# Small residues, aromatics and arginines: a binder on a DUF6894 family protein

How does a small protein hold a surface that is greasy in one patch, polar in the next and positively charged at its edge? The target, a DUF6894 family protein from Methylobacterium, poses that problem. The binder is a minibinder of 92 residues. The binding effects reported here are plausible but, like the structures, they are computed predictions, not measurements.

Target sequence: MPLYFFNVHDNGPAAWDDIGSNLTCREDIESHAMRLIIAARSRHKTHGQIGVTTTVLVQYEDGGIALTAIDRPGRDVLFVWSADRQ

Starting binder sequence: DIYLTLPFIVEGEASLLHIEYDEEKKTGKIRLFSGKGPPKEGDITEKDAKEIIKLLREKEVDKAVKLFKKYGIELSKEEVKKIIEEYEEQAN

Co-folded model of the target and the binder:
């Protein structure tokens, strides 16, 4: 069961995931990334920040990217899956 | 402090360029995350972090390629152009 690390990037210091999550399907992985994006939007709103792009890098334990989730203001969240590992 | 985070997509693959500089500690990092392997990382000076931002703002593609290469970050001209587009999208 793969272990994924969800590292959140916006307009300040990165929020590094030191725990990881065991997830098996793309829908669950995207849902987790979306929850982190929603949390980031809430933090930006609380701090009066507008127009902030949030990127969630979903990485394997070795640091390779599985999924990149990009939340640009005024656009739908974009999910970009990296090529499958074999 | 300097924080720059620029996701970009080339040929359907996403990458992330990240630059930070802590003015109190006088330390900085430049990182490239991509699907091609482990992140590329270097220690960056305040001068060069600011210079990268200036080059992106001025759309100096060739000069940006050279400055990234100084830090072991190999980016094509196409990749740098996508980074510039993202910088402009995020412009505040």
């Amino acid at each position: 069961m793969p272990l994924y690390f969800f590292n959140v990037h916006d307009n300040g210091p990165a929020a590094w995931d030191d725990i990881g999550s065991n997830l098996t399907c793309r829908e669950d992985i995207e849902s987790h990334a979306m929850r982190l994006i929603i949390a980031a939007r809430s933090r930006h709103k609380t701090h009066g920040q507008i127009g902030v792009t949030t990127t969630v890098l979903v990485q394997y334990e070795d640091g390779g990217i599985a999924l990149t989730a990009i939340d640009r203001p005024g656009r739908d969240v974009l999910f970009v899956w990296s090529a499958d590992r074999q | 402090d300097i924080y720059l985070t620029l996701p970009f997509i080339v040929e359907g693959e996403a990458s992330l360029l990240h630059i930070e500089y802590d003015e109190e500690k006088k330390t900085g990092k430049i990182r490239l995350f991509s699907g091609k392997g482990p992140p590329k990382e270097g220690d960056i000076t305040e001068k060069d972090a600011k210079e990268i931002i200036k080059l992106l703002r001025e759309k100096e593609v060739d000069k940006a390629v050279k400055l990234f290469k100084k830090y072991g970050i190999e980016l094509s001209k196409e990749e740098v152009k996508k980074i510039i587009e993202e910088y402009e999208e995020q412009a505040n």

On the target, strand residues Leu57, Ile70 and Val80 offer greasy surface, with His9, Thr55, Gln59 and Thr68 among them. Loops add Trp16, Gly63 and Ile65, while Arg72 and Arg75 bring positive charge. The starting binder meets this surface with three strands, a loop and its third helix. Each trial below changes one binder residue in the running best, which at first is the starting design.

## 1. Gly35 to Leu

Problem: Binder Gly35 sits in a loop, just grazing the target's Ile65 and Ser82. Determine whether the Gly35 to Leu variant retains, exceeds, or falls short of the predicted binding of the running best.

Solution: It falls short, by prediction, and the running best stands. Leu35 does pack against the target's Ser82, so contact alone doesn't rescue it. Perhaps a bulky, greasy side chain suits this spot beside a polar serine poorly.

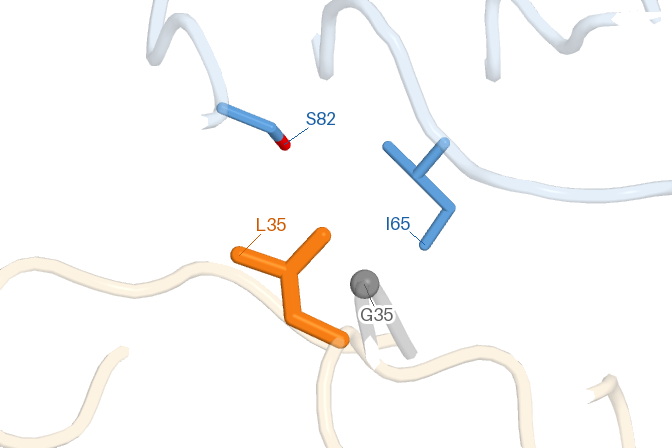
Gly35 to Leu, with the old side chain in gray, the new one in orange and the target's Ile65 and Ser82 in blue. Only one of the repeated predictions is pictured each time, with dashes for its possible hydrogen bonds; the text counts only contacts that most of the models share.

## 2. Glu86 to Leu

Problem: On the binder's third helix, Glu86 forms a salt bridge with the target's Arg72. Would Glu86 to Leu tighten or loosen the predicted grip on the target?

Solution: Loosen it, the model expects, so the mutation is dropped. Leu86 only brushes Arg72, and binder Gln90 loses its packing on the target's Thr53. A likely reason is that leucine cannot offer the arginine a charged or polar partner.

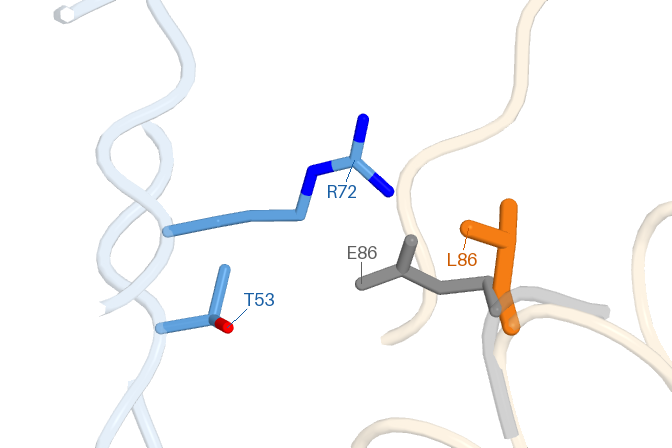
Glu86 to Leu, drawn with the target's Thr53 and Arg72.

## 3. Phe33 to Leu

Problem: Phe33, on the binder's third strand, packs against the target's His9, Trp16 and Leu57. Could you give me your best estimate of whether Phe33 to Leu strengthens, weakens or preserves predicted binding?

Solution: Weakens, by this estimate; phenylalanine stays. Leu33 keeps Leu57 but loses both His9 and Trp16. The smaller, non-aromatic side chain probably covers too little of this patch.

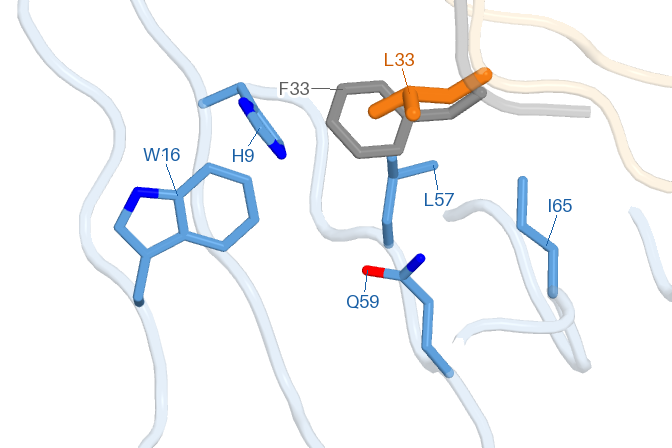
Phe33 to Leu, drawn with the target's His9, Trp16, Leu57, Gln59 and Ile65.

## 4. Pro39 to Met

Problem: Pro39 lies in a binder loop, against the target's Gly63. Determine whether the Pro39 to Met variant retains, exceeds, or falls short of the predicted binding of the running best.

Solution: It roughly retains it, in the model's view, and the running best is unchanged. Met39 has no lasting contact with the target. The proline's touch on Gly63 may therefore contribute little.

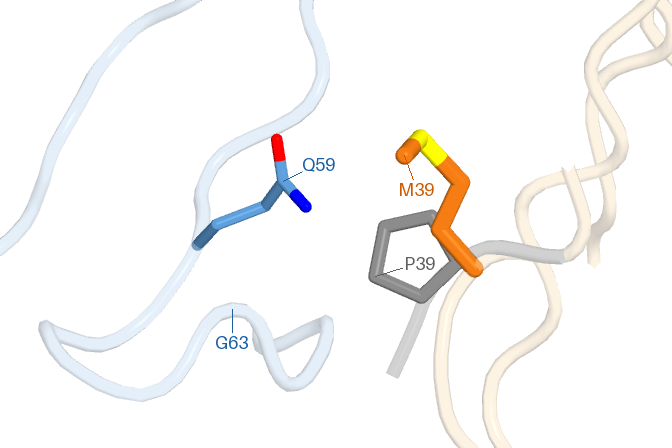
Pro39 to Met, drawn with the target's Gln59 and Gly63.

## 5. Pro7 to Ile

Problem: Pro7, on the binder's first strand, packs on the target's Ile70. Would Pro7 to Ile tighten or loosen the predicted grip?

Solution: Neither, likely; the prediction is about level, and proline is kept. Ile7 holds Ile70 and adds Thr55. Elsewhere, binder Glu13 gains a hydrogen bond to and packing on the target's Ser82, and binder His18 reaches His9. The contacts don't explain why these gains bring no predicted benefit.

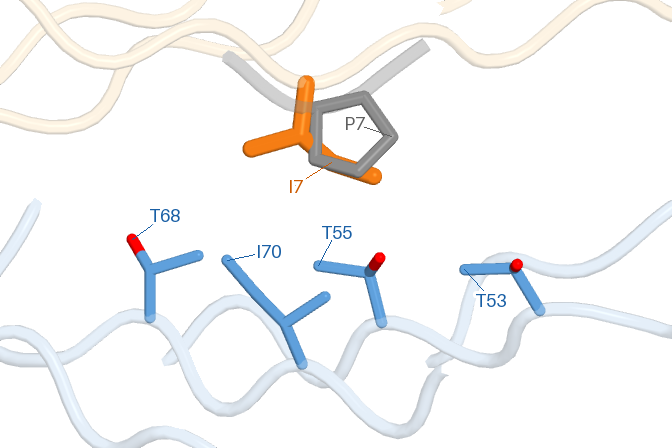
Pro7 to Ile, drawn with the target's Thr53, Thr55, Thr68 and Ile70.

## 6. Glu13 to Ala

Problem: Glu13, on the binder's second strand, has only slight contact with the target's Ser82 and Ala83. Could you give me your best estimate of whether Glu13 to Ala strengthens, weakens or preserves predicted binding?

Solution: Preserves it, by this estimate, and the running best stays put. Ala13 makes no steady contact with the target. Since the glutamate was touching so little, there was probably not much to lose.

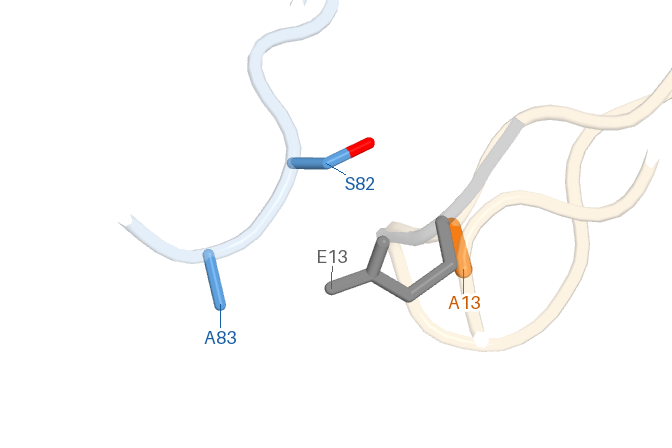
Glu13 to Ala, drawn with the target's Ser82 and Ala83.

## 7. Gly35 to Ala

Problem: Back at the binder loop, Gly35 still lightly touches the target's Ile65 and Ser82. This time the replacement is just one methyl group larger. Determine whether the Gly35 to Ala variant retains, exceeds, or falls short of the predicted binding of the running best.

Solution: It exceeds it, by prediction, and becomes the new running best. Ala35 makes the same light contacts, plus one with the target's Arg85. Taken with the leucine result, this suggests that the position accepts a little bulk but not a lot.

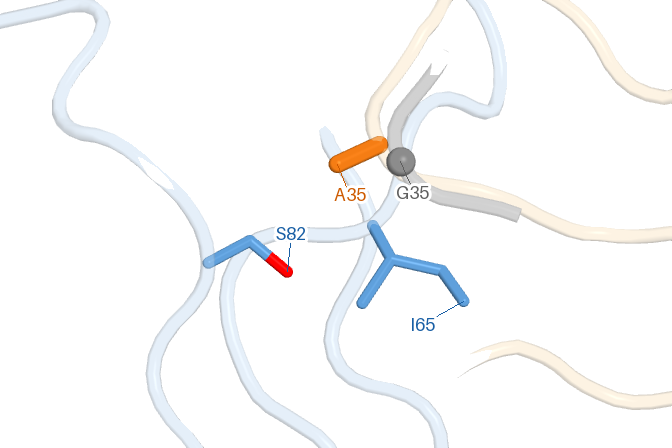
Gly35 to Ala, drawn with the target's Ile65 and Ser82.

## 8. Thr5 to Ser

Problem: The running best now carries Ala35. On its first strand, Thr5 packs on the target's His9. Would Thr5 to Ser tighten or loosen the predicted grip?

Solution: Tighten it, the model predicts, so Ser5 joins Ala35 in the running best. Ser5 still packs on His9 and now hydrogen-bonds to it. Binder Pro7 also gains Thr55, and binder His18 gains His9 and Trp16. Losing a methyl group may let the hydroxyl side chain sit better beside the histidine, though the neighbors' gains could matter as much.

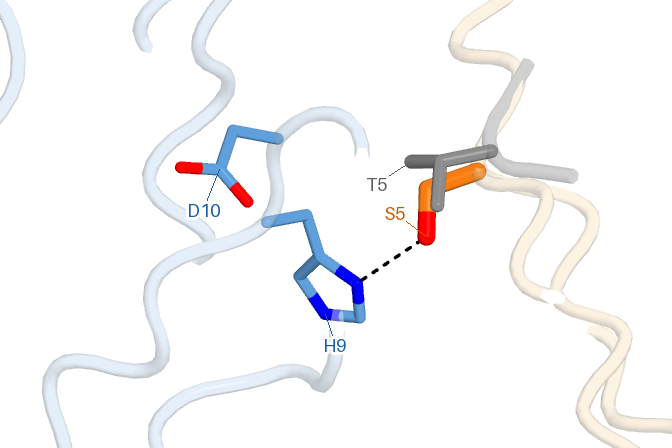
Thr5 to Ser, drawn with the target's His9 and Asp10.

## 9. Phe33 to Leu, with Ser5 and Ala35 in place

Problem: In the updated running best, binder Phe33 packs on the target's Trp16, Leu57, Gln59 and Ile65. Could you give me your best estimate of whether Phe33 to Leu strengthens, weakens or preserves predicted binding here?

Solution: Weakens, and by a large margin, in this estimate; Phe33 remains. Leu33 keeps only Leu57. Binder Ser5 loses its contacts with His9, and Pro7 loses Thr55. As in the earlier background, the loss of aromatic bulk is the likely root.

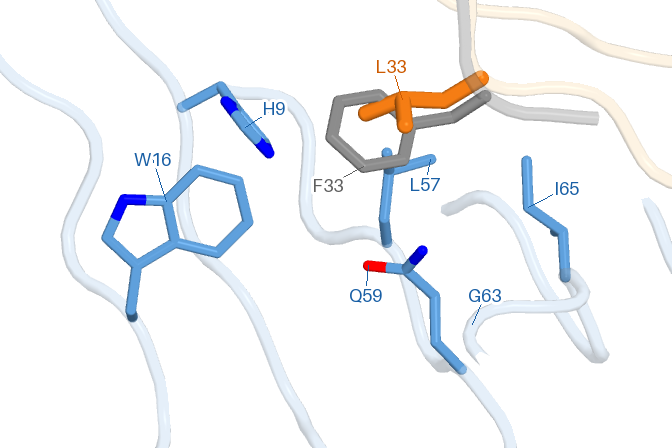
Phe33 to Leu in the updated design, drawn with the target's His9, Trp16, Leu57, Gln59, Gly63 and Ile65.

## 10. Tyr3 to Phe

Problem: Tyr3, on the binder's first strand, packs on the target's Gly12 and Pro13. The mutation removes only its hydroxyl group. Determine whether the Tyr3 to Phe variant retains, exceeds, or falls short of the predicted binding of the running best.

Solution: It about retains it, as modelled, and Tyr3 is kept. Phe3 packs on the same two residues, though binder Glu13 loses a hydrogen bond to the backbone of the target's Ala83. The shared aromatic ring probably does most of the work here.

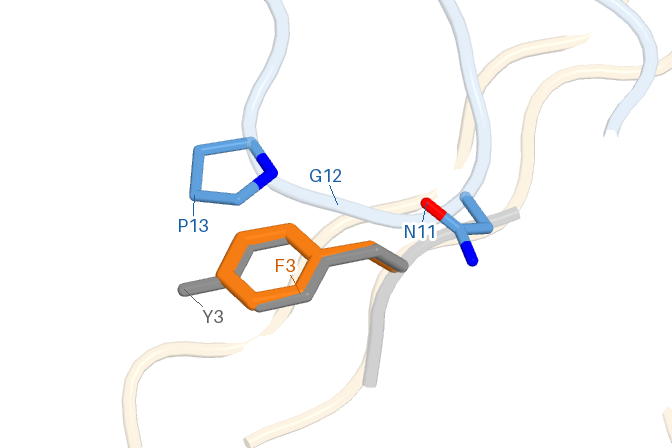
Tyr3 to Phe, drawn with the target's Asn11, Gly12 and Pro13.

## 11. Glu86 to Gln

Problem: Binder Glu86 still forms its salt bridge with the target's Arg72. Glutamine has a similar size but no charge. Would Glu86 to Gln tighten or loosen the predicted grip?

Solution: Neither, likely; the prediction is nearly level, and glutamate stays. Gln86 hydrogen-bonds to Arg72, while Glu13 loses its bond to the Ala83 backbone. Beside the weaker leucine variant, this hints that a polar partner for the arginine matters more than a full charge.

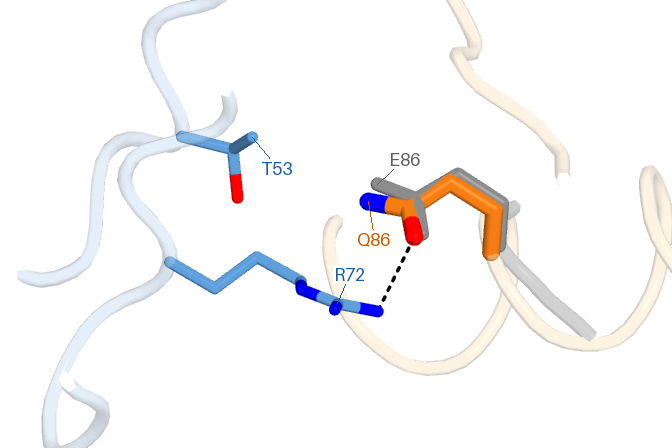
Glu86 to Gln, drawn with the target's Thr53 and Arg72.

## 12. Ser34 to Arg

Problem: Ser34, in a binder loop, joins the target's Ile65 through a hydrogen bond between the two backbones. Could you give me your best estimate of whether Ser34 to Arg strengthens, weakens or preserves predicted binding?

Solution: Preserves it, by this estimate, with no change to the running best. Arg34 keeps the backbone bond. Nearby, binder Arg31 packs on Trp16, and the backbone of Ala35 bonds to Arg85. The side chain at 34 probably matters little because the backbone makes the contact.

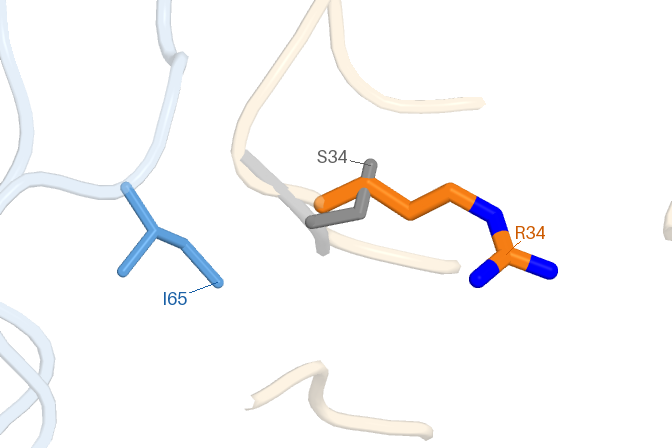
Ser34 to Arg, drawn with the target's Ile65.

## 13. Ser34 to Trp

Problem: The same binder serine, with the same backbone bond to the target's Ile65, now gives way to a large aromatic. Determine whether the Ser34 to Trp variant retains, exceeds, or falls short of the predicted binding of the running best.

Solution: It roughly retains it, the model suggests, and serine stays. Trp34 keeps the backbone bond and adds no listed contact. That again fits a position whose backbone does the work.

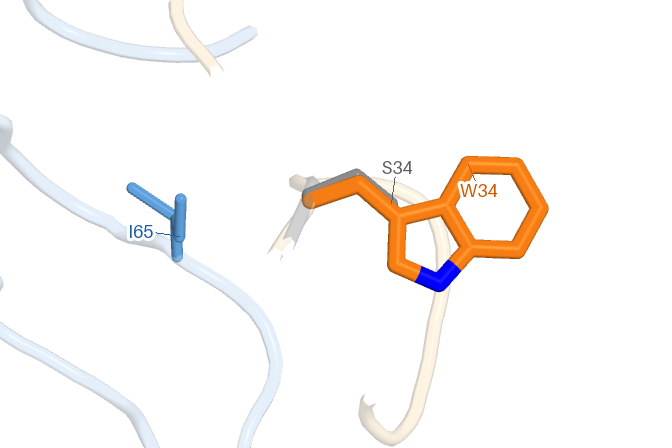
Ser34 to Trp, drawn with the target's Ile65.

## 14. Glu13 to Gln

Problem: In the running best, binder Glu13 hydrogen-bonds to the backbone of the target's Ala83. Would Glu13 to Gln tighten or loosen the predicted grip?

Solution: Neither, likely; the two are predicted to be about equal, so Glu13 stays. Gln13 loses that bond and merely grazes Ser82. Like the alanine result, this suggests that the contact is worth little.

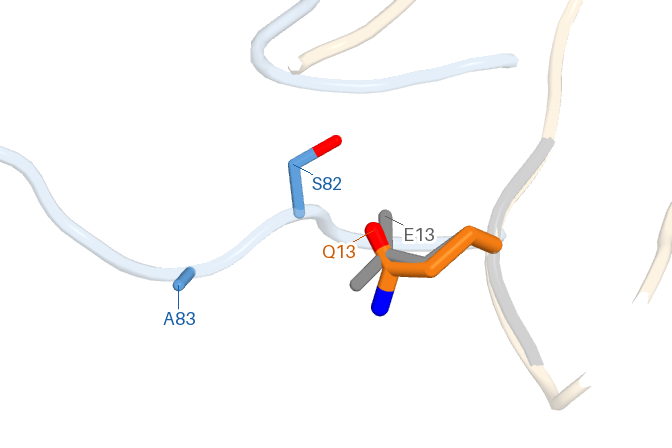
Glu13 to Gln, drawn with the target's Ser82 and Ala83.

## 15. Arg31 to Asn

Problem: Arg31, on the binder's third strand, makes only faint contact with the target's Trp16. Could you give me your best estimate of whether Arg31 to Asn strengthens, weakens or preserves predicted binding?

Solution: Weakens, by this estimate, and arginine is retained. Asn31 has no steady contact, perhaps because it is shorter. Binder His18 also loses His9 and Trp16, and Glu13 loses the Ala83 backbone. So faint a contact doesn't by itself explain the drop.

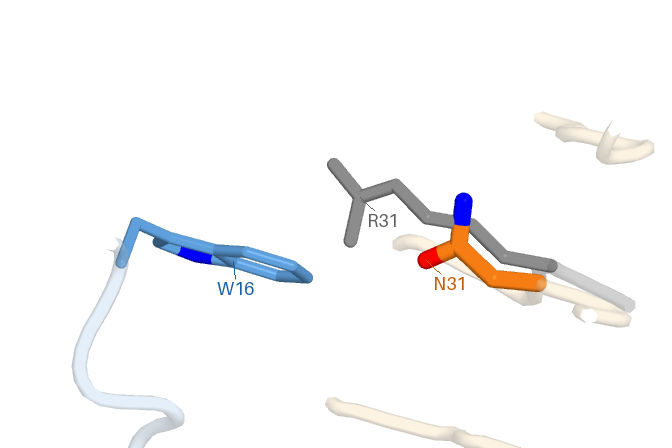
Arg31 to Asn, drawn with the target's Trp16.

## 16. Pro7 to Val

Problem: In the running best, binder Pro7 packs on both Thr55 and Ile70 of the target. Determine whether the Pro7 to Val variant retains, exceeds, or falls short of the predicted binding of the running best.

Solution: It about retains it, by prediction, and Pro7 stays. Val7 packs on the same pair, and Glu13 gains contacts with Ser82. Much like isoleucine, valine seems to be simply another compact, greasy side chain that fits.

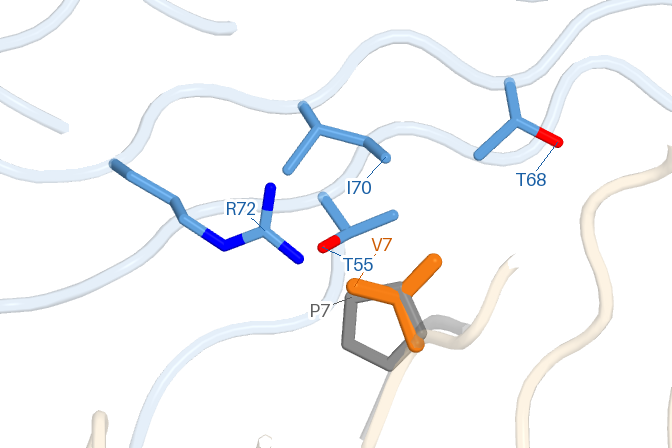
Pro7 to Val, drawn with the target's Thr55, Thr68, Ile70 and Arg72.

## 17. Gln90 to Arg

Problem: Gln90, on the binder's third helix, packs on the target's Thr53. Would Gln90 to Arg tighten or loosen the predicted grip?

Solution: Neither, likely; the model puts them about level, and Gln90 stays. Arg90 still packs on Thr53, and binder Glu89 gains a salt bridge with Arg72. Why that extra bridge brings no predicted gain is not clear from the contacts.

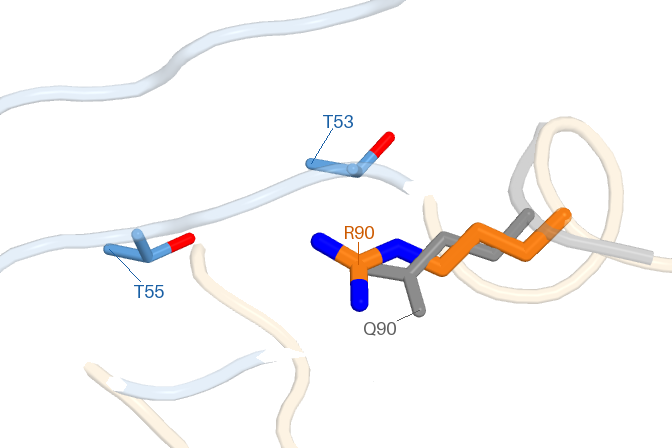
Gln90 to Arg, drawn with the target's Thr53 and Thr55.

## The final design

The overall best is the starting binder with Gly35 to Ala and Thr5 to Ser. Its binding is predicted to be far better than the start's.

Final binder sequence: DIYLSLPFIVEGEASLLHIEYDEEKKTGKIRLFSAKGPPKEGDITEKDAKEIIKLLREKEVDKAVKLFKKYGIELSKEEVKKIIEEYEEQAN

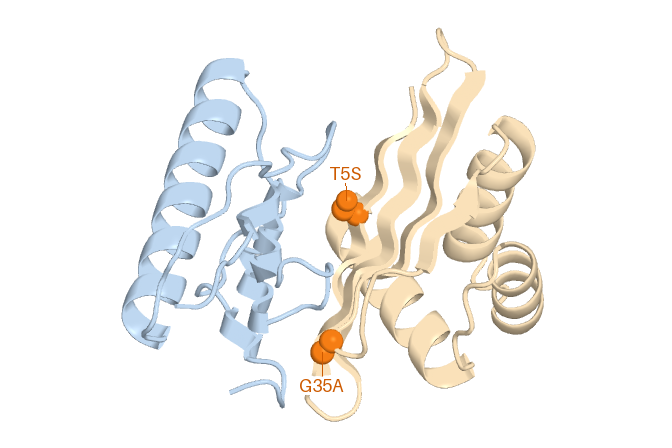
The whole final complex, with the target in pale blue, the binder in pale orange and the side chains that differ from the start as orange spheres.

## What this target wants from a binder

The predictions favor a large aromatic at binder position 33, over the target's Trp16, Leu57, Gln59 and Ile65. Leucine is best avoided there, having weakened predicted binding in both backgrounds. At position 35, they favor a very small side chain: alanine over glycine, and glycine over leucine.

Position 5, beside the target's His9, favors a small hydroxyl residue, with serine ahead of threonine. Position 86 needs a polar partner for Arg72; glutamate and glutamine both serve, and leucine does not. Arginine is preferred to asparagine at 31, for reasons that remain unclear.

Other positions look forgiving. Position 7 accepts proline, isoleucine or valine, and position 3 accepts either aromatic tried. Positions 13, 34, 39 and 90 tolerated every mutation tried, so new contacts there are no promise of tighter predicted binding. Binder Ala14, Leu16 and Glu89 also touch the target, but they were never varied, so their importance remains open.